The starting design is a 63-residue minibinder that lays two helices against a mostly helical face of the ribonuclease VapC from Pseudomonadota.

Target sequence: MLAIDTNVIVRYLTADHPVQAPQARALIDGHEVFVGTTVLLETEWVLRSAYGYSPVQVGEALRGFAGLPRVTLEDPALAATALDWMGQGMDFADALHLAKAEGCTAFVTFDRPLARAAKRLAQVTIRQP

Starting binder sequence: SEEERAAIRAAYESEIAMLNQFQEGIRAMLDVLLEDDARAQEALQVLEERKEKARRKYEELMQ

Modelled complex:
Amino acid sequence: MLAIDTNVIVRYLTADHPVQAPQARALIDGHEVFVGTTVLLETEWVLRSAYGYSPVQVGEALRGFAGLPRVTLEDPALAATALDWMGQGMDFADALHLAKAEGCTAFVTFDRPLARAAKRLAQVTIRQP
Amino acid sequence: SEEERAAIRAAYESEIAMLNQFQEGIRAMLDVLLEDDARAQEALQVLEERKEKARRKYEELMQ
């Protein structure tokens, strides 16, 4: 199983490079590939910041990529939760942080908008300092 | 126990929600292309098989 980095995923999804996009497609189609959660997070940022994708477009792209038969995410349940919360307006990094806190006593934040969204969406107890 | 049954149900519902999300992502890719992509169709079928497997496991555990 091959671990892939952010740029491989970006070339696959955007098809923006005449040489590297076909190479990325051949790699992912021909092998079992692994995507770490940190790589997934960076991919969201690159698509949004460098390619101007909306949250809906990023969500569709990442959901589709995660659904490919030979793609293995480090934590697919975590990714699915975070993508769902991003679709409801939460920043993707915040969604991942909050979803990873599920087993903790509480999630603590100074960010009042995040705390309000988290109280609506997450099961973990939310505390402000 | 009721706690064990609730936990089993929650895990099942979470897995189905995840797989449904991934299927929606594949459908969005297929719709954009407007052409039949054999890999997209295979992905949808594999995800459907995983949902069916999860359903059968859930039913067995709840017996």
């Amino acid at each position: 199983m091959l671990a892939i980095d952010t740029n491989v995923i970006v070339r696959y999804l955007t098809a923006d490079h005449p040489v590297q996009a076909p190479q990325a497609r051949a790699l992912i189609d021909g092998h079992e590939v692994f995507v770490g959660t940190t790589v997934l997070l960076e991919t969201e940022w690159v698509l949004r910041s460098a390619y101007g994708y909306s949250p809906v477009q990023v969500g569709e792209a990442l959901r589709g990529f995660a659904g490919l038969p030979r793609v293995t995410l480090e934590d697919p349940a975590l990714a699915a939760t975070a993508l769902d919360w991003m679709g409801q307006g939460m920043d993707f990094a915040d969604a991942l942080h909050l979803a990873k806190a599920e087993g903790c006593t509480a999630f603590v934040t100074f960010d009042r908008p995040l705390a309000r969204a988290a109280k609506r969406l997450a099961q973990v107890t939310i505390r402000q300092p | 126990s009721e706690e064990e049954r609730a936990a089993i149900r929650a895990a099942y519902e979470s897995e189905i929600a995840m797989l449904n999300q991934f299927q929606e992502g594949i459908r969005a890719m297929l719709d954009v292309l407007l052409e039949d992509d054999a890999r997209a169709q295979e992905a949808l079928q594999v995800l459907e098989e995983r949902k069916e497997k999860a359903r059968r496991k859930y039913e067995e555990l709840m017996q």

On the binder's first helix, M18 and F22 lie against target P76 and A80, with F22 also covering A66 and G67. Q21 hydrogen-bonds to target R63, while I26, A28 and M29 follow the target's surface from E60 to L68. The second helix sets E42 and A43 against target P69 and L47 against target G67, and its R39 forms a salt bridge with target D29. All structures and outcomes here are a model's predictions, unverified by experiment. Each design modifies the best one so far, called the incumbent.

Design 1. What do Q21→L and L30→K do together?

Result: The pair is predicted to be advantageous and is kept. L21 gives up glutamine's hydrogen bonds to target R63 and the A80 backbone, instead resting against R63, A80 and D84. Position 30 has no steady contact before or after. Nonpolar packing may suit position 21, but neither change is tested alone.

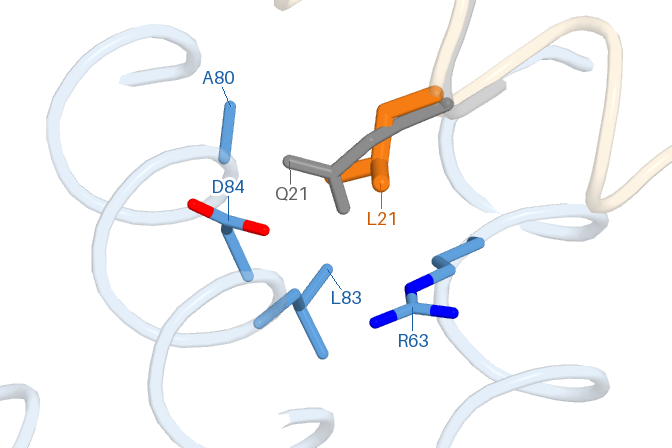
Q21→L beside target R63, A80, L83 and D84, with the old side chain gray, the new orange and target residues blue. The close-ups each come from a single predicted structure, whose polar contacts are dashed; the text follows the consensus of the predictions, so the two can differ.

Design 2. How do F22→L and V32→A fare?

Result: The design ranks far worse, and the model cannot place it reliably. In the incumbent, F22 covers target A66, G67 and A80, and V32 makes a backbone hydrogen bond with target R25. Alanine could preserve that bond, so the missing ring is the likelier cause. Neither change is kept.

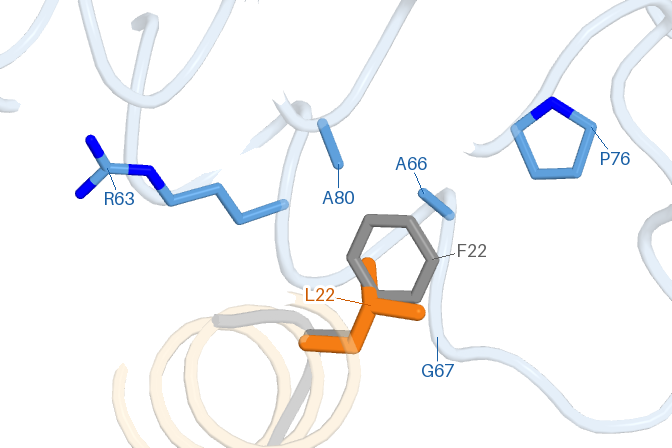
F22→L laid onto the earlier pose, near target A66, G67 and A80.

Design 3. What follows from L34→F, in the binder's loop?

Result: It is expected to help and joins the incumbent. Both side chains touch target L68, which also gains binder L33 as a neighbor while losing I26. The broader ring plausibly covers this hydrophobic spot more fully.

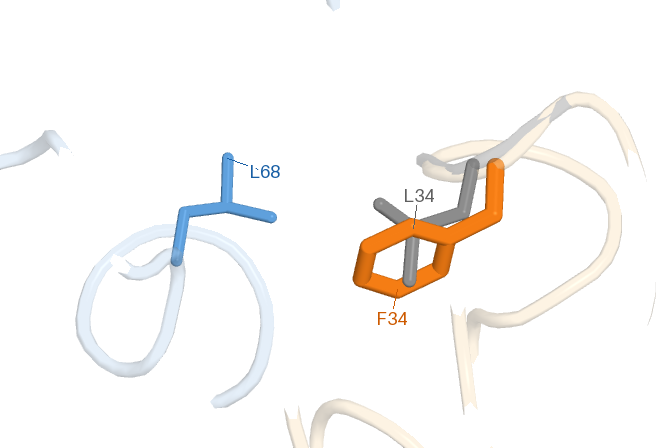
L34→F beside target L68.

Design 4. What happens with G25→P and L33→V in the first helix?

Result: They are predicted to be severely damaging, leave no dependable pose, and are dropped. G25 had grazed target E60, R63 and G64, while L33 met Y12, G64 and L68. Proline may distort the helix, and the shorter valine may fall short of leucine's partners.

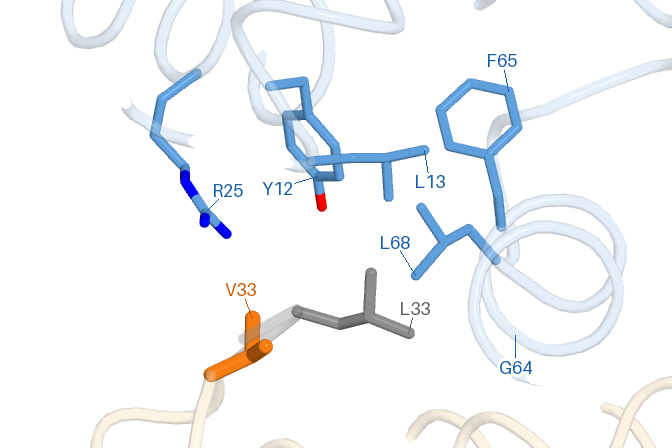
L33→V laid onto the earlier pose, near target Y12, R25, G64 and L68.

Design 5. How does A43→M, on the second helix, compare?

Result: It ranks far worse, so alanine stays. Methionine still touches target P69, but binder L47 leaves target G67, and a new salt bridge from binder E24 to target R63 does not compensate. The larger side chain may prop the second helix away.

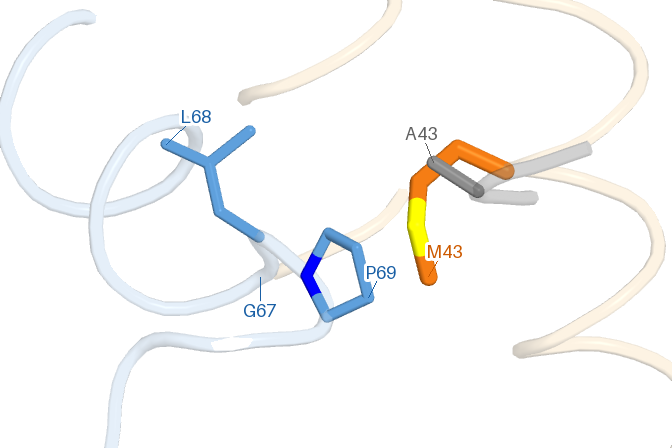
A43→M beside target G67, L68 and P69.

Design 6. What is the effect of L21→M with L33→M?

Result: This design is expected to be a stronger binder and becomes the incumbent. M21 retains target R63, A80 and D84 and also reaches L83. M33 stays against target Y12, G64 and L68, keeping the backbone hydrogen bond with R25 but losing the one with Y12. Flexible, unbranched chains may fit these sites better, though their contributions cannot be separated.

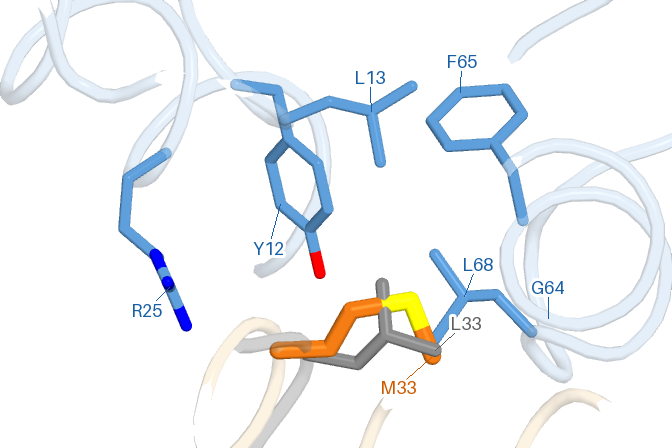
L33→M among target Y12, R25, G64 and L68.

Design 7. What comes of F22→W and I26→L?

Result: The pair is predicted to be tolerated, ranking about level, and the incumbent stays. W22 adds target R63, L73 and L83 to phenylalanine's contacts, and L26 adds G64 and L68 to isoleucine's G67. Touching more residues brings no net gain here, although opposing effects could be cancelling.

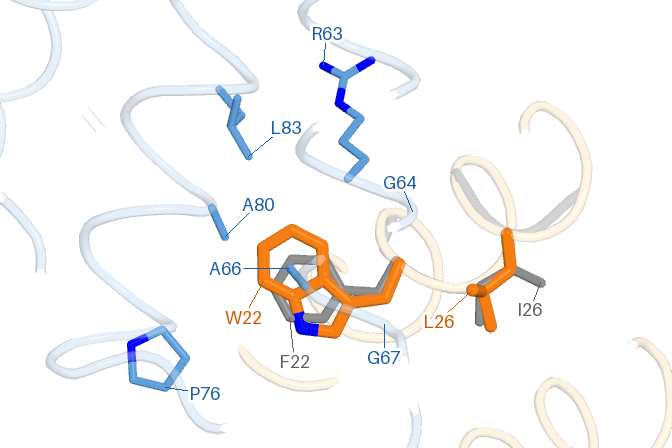
F22→W and I26→L near target R63, G64, G67 and L83.

Design 8. What if I26→L comes with F34→K?

Result: The combination is computed to be strongly unfavorable and is discarded. L26 makes the same contacts as in design 7, whereas K34 leaves target L68 and only brushes R25. That points to the lysine, which removes hydrophobic cover and brings a positive charge near an arginine.

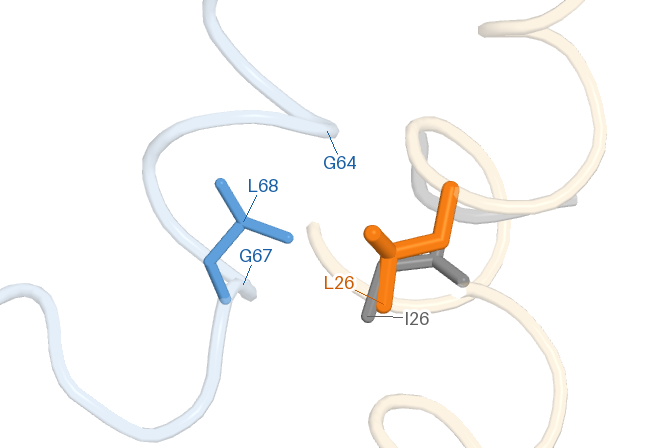
I26→L beside target G64, G67 and L68.

Design 9. How do M18→E and M21→S perform?

Result: They are expected to hurt, and both methionines remain. E18 still meets target P76 and A80 and adds a hydrogen bond to the A77 backbone. S21 hydrogen-bonds to target R63 but no longer reaches A80, L83 or D84. The new polar bonds apparently do not repay the lost packing.

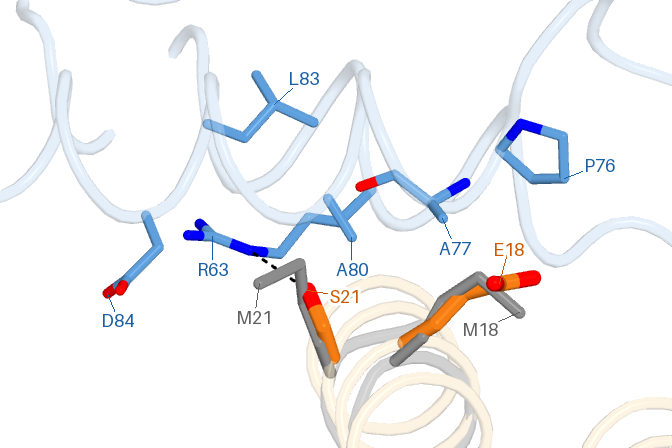
M18→E and M21→S near target R63, P76, A77 and A80.

Design 10. What does I26→H do?

Result: It ranks far worse and is rejected. Where isoleucine simply rested on target G67, histidine hydrogen-bonds to the backbone of G64, G67 and L68. The pose shifts, separating binder F22, A43 and L47 from target A80, P69 and G67, respectively. Accommodating the polar ring seems to cost packing on both helices.

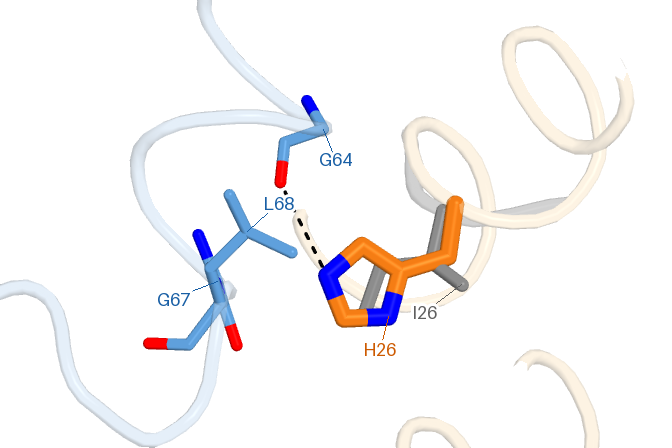
I26→H beside target G64, G67 and L68.

Design 11. How does the binder respond to F34→V?

Result: It is expected to be a much weaker binder, so F34 stays. Valine loses target L68 and finds no steady partner, and new contacts from binder I26 and M29 do not make up for it. Position 34 appears to need hydrophobic reach as well as hydrophobic character.

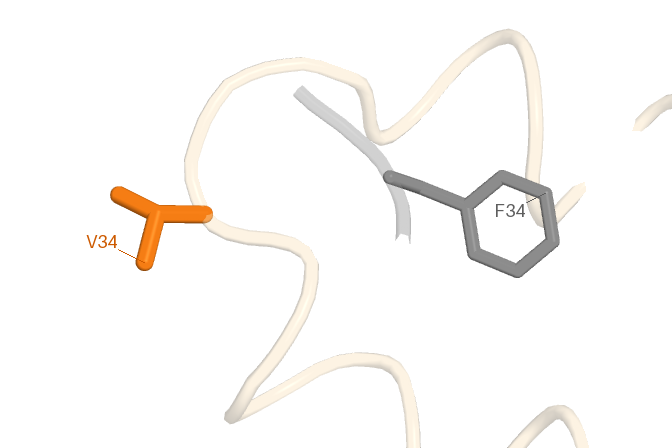
F34→V, with the old binder laid onto the new pose.

Design 12. What about M21→W with F34→L?

Result: The pair is predicted to be highly damaging, gives no reliable placement, and is dropped. Earlier designs docked with L34 against target L68, so suspicion falls more on tryptophan, which may be too bulky for methionine's place among target R63, A80, L83 and D84.

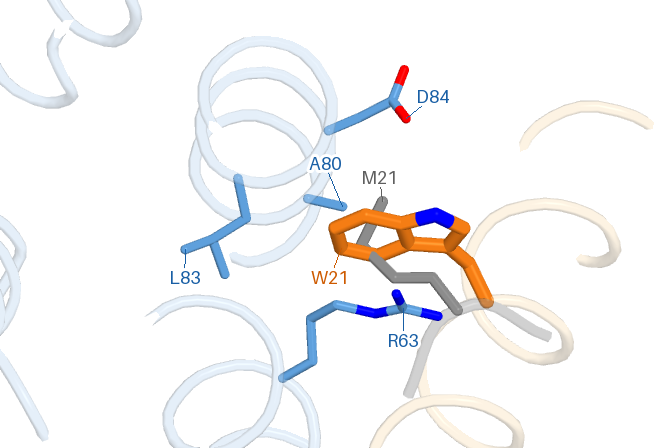
M21→W beside target R63, A80, L83 and D84.

Design 13. What is the outcome of K30→P?

Result: It is computed to be very unfavorable, and lysine remains. Neither residue touches the target steadily, yet binder M29 trades target E60 and A61 for G64, and M33 trades G64 for L13. Proline lacks the backbone hydrogen-bond donor a helix needs, so it probably displaces these neighbors by bending the first helix.

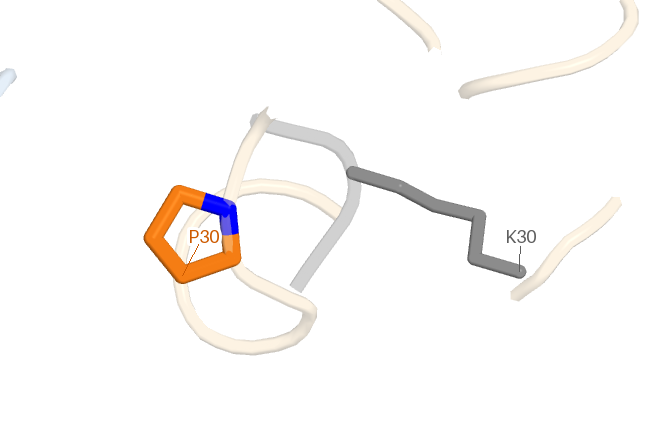
K30→P, with the old binder laid onto the new pose.

Design 14. Where do M21→Y and A43→L leave the binder?

Result: It ranks far worse, without a trustworthy pose, and the incumbent stands. Tyrosine may fit poorly between target R63 and L83, and leucine may crowd target P69, as methionine seemed to in design 5. Either could be responsible.

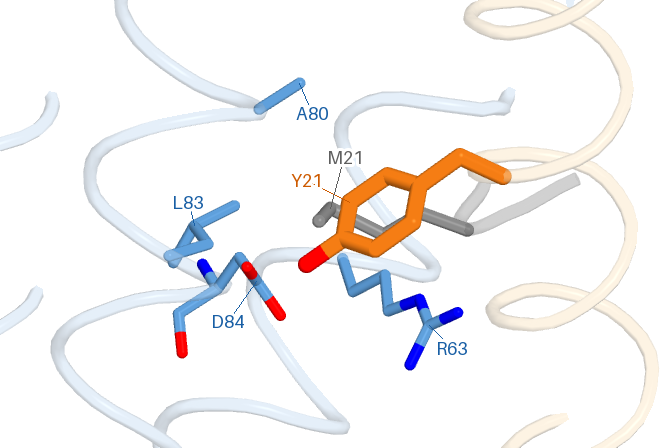
M21→Y beside target R63, A80, L83 and D84.

Design 15. What follows from F22→A and L47→Q?

Result: They are expected to hurt greatly and are not kept. The model settles on no clear arrangement. F22 and L47 had both covered target G67, from different helices, so shrinking one and making the other polar probably strips that patch of its nonpolar cover.

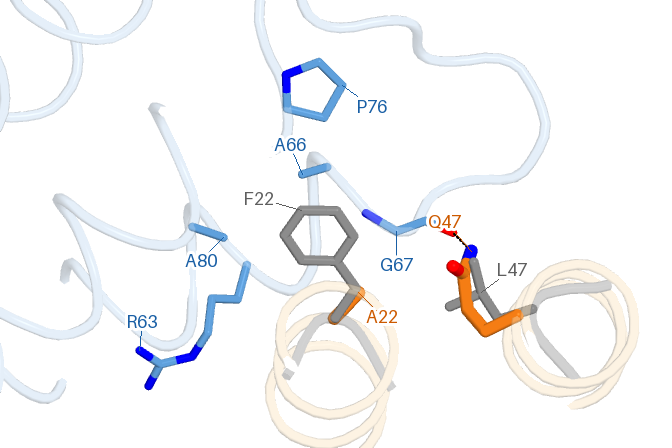
F22→A and L47→Q with target A66, G67 and A80.

Design 16. How does G25→Q fare?

Result: It is predicted to be severely damaging, with no convincing pose, so glycine stays. G25 sits just within reach of target E60, R63 and G64. Its light contact probably reflects helices so close together that glutamine has no room.

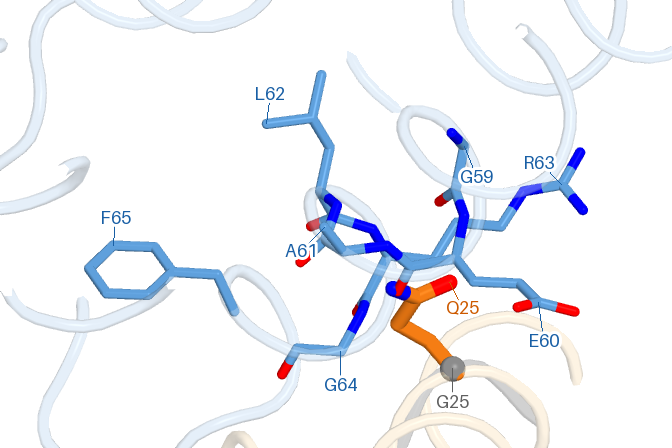
G25→Q laid onto the earlier pose, near target E60, R63 and G64.

Design 17. What does L47→D do?

Result: It ranks far worse and is discarded. Leucine lay against target G67, whereas aspartate makes no lasting contact. A short, charged side chain is costly to remove from water and likely gains little on this uncharged patch.

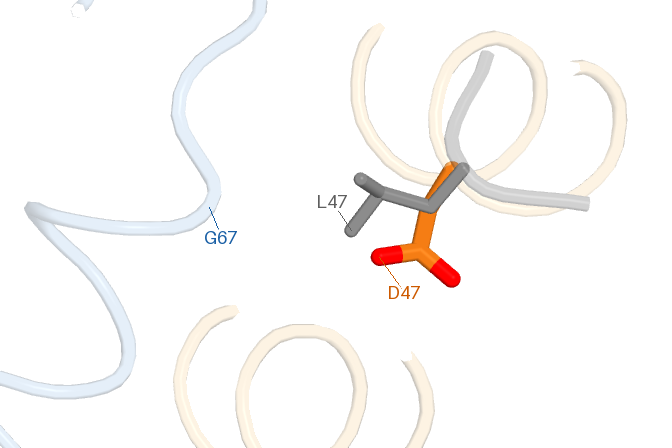
L47→D beside target G67.

The best overall is design 6, which ranks far better than the start and has a confidently predicted interface. Relative to the start, it carries Q21→M, L30→K, L33→M and L34→F.

Final binder sequence: SEEERAAIRAAYESEIAMLNMFQEGIRAMKDVMFEDDARAQEALQVLEERKEKARRKYEELMQ

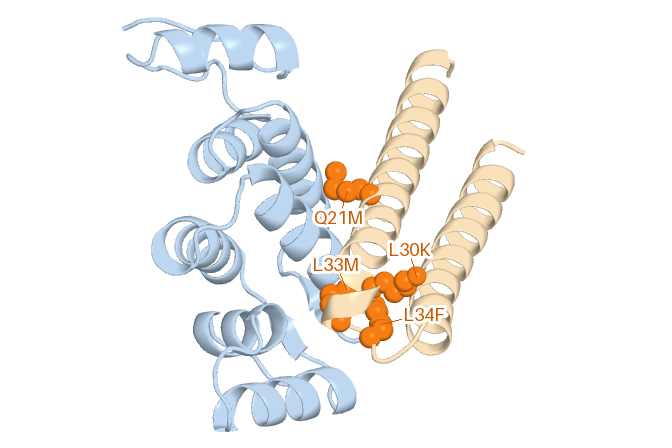
The final complex, with the target pale blue, the binder pale orange and side chains that differ from the start as orange spheres.

The predictions favor a snug, largely nonpolar binder face over the target's G64 to P69 stretch and its neighboring A80 and L83. They prefer flexible methionines at binder position 21, reaching target L83, and position 33, beside target Y12, although these were introduced together. Position 22 appears to need an aromatic ring over target A66 and G67, and position 26 an aliphatic chain. At position 34, phenylalanine does best of those tried against target L68. Small G25 and A43 seem to allow close approach, while hydrophobic M18 and L47 cover target P76 and G67, respectively.

The predictions disfavor added bulk at binder positions 25 and 43, proline within the first helix, and polar or charged replacements at 26, 47 and probably 34. Serine and large rings at 21 also look unsuitable, on the evidence of paired changes. Extra hydrogen bonds are not favored where they cost nonpolar packing.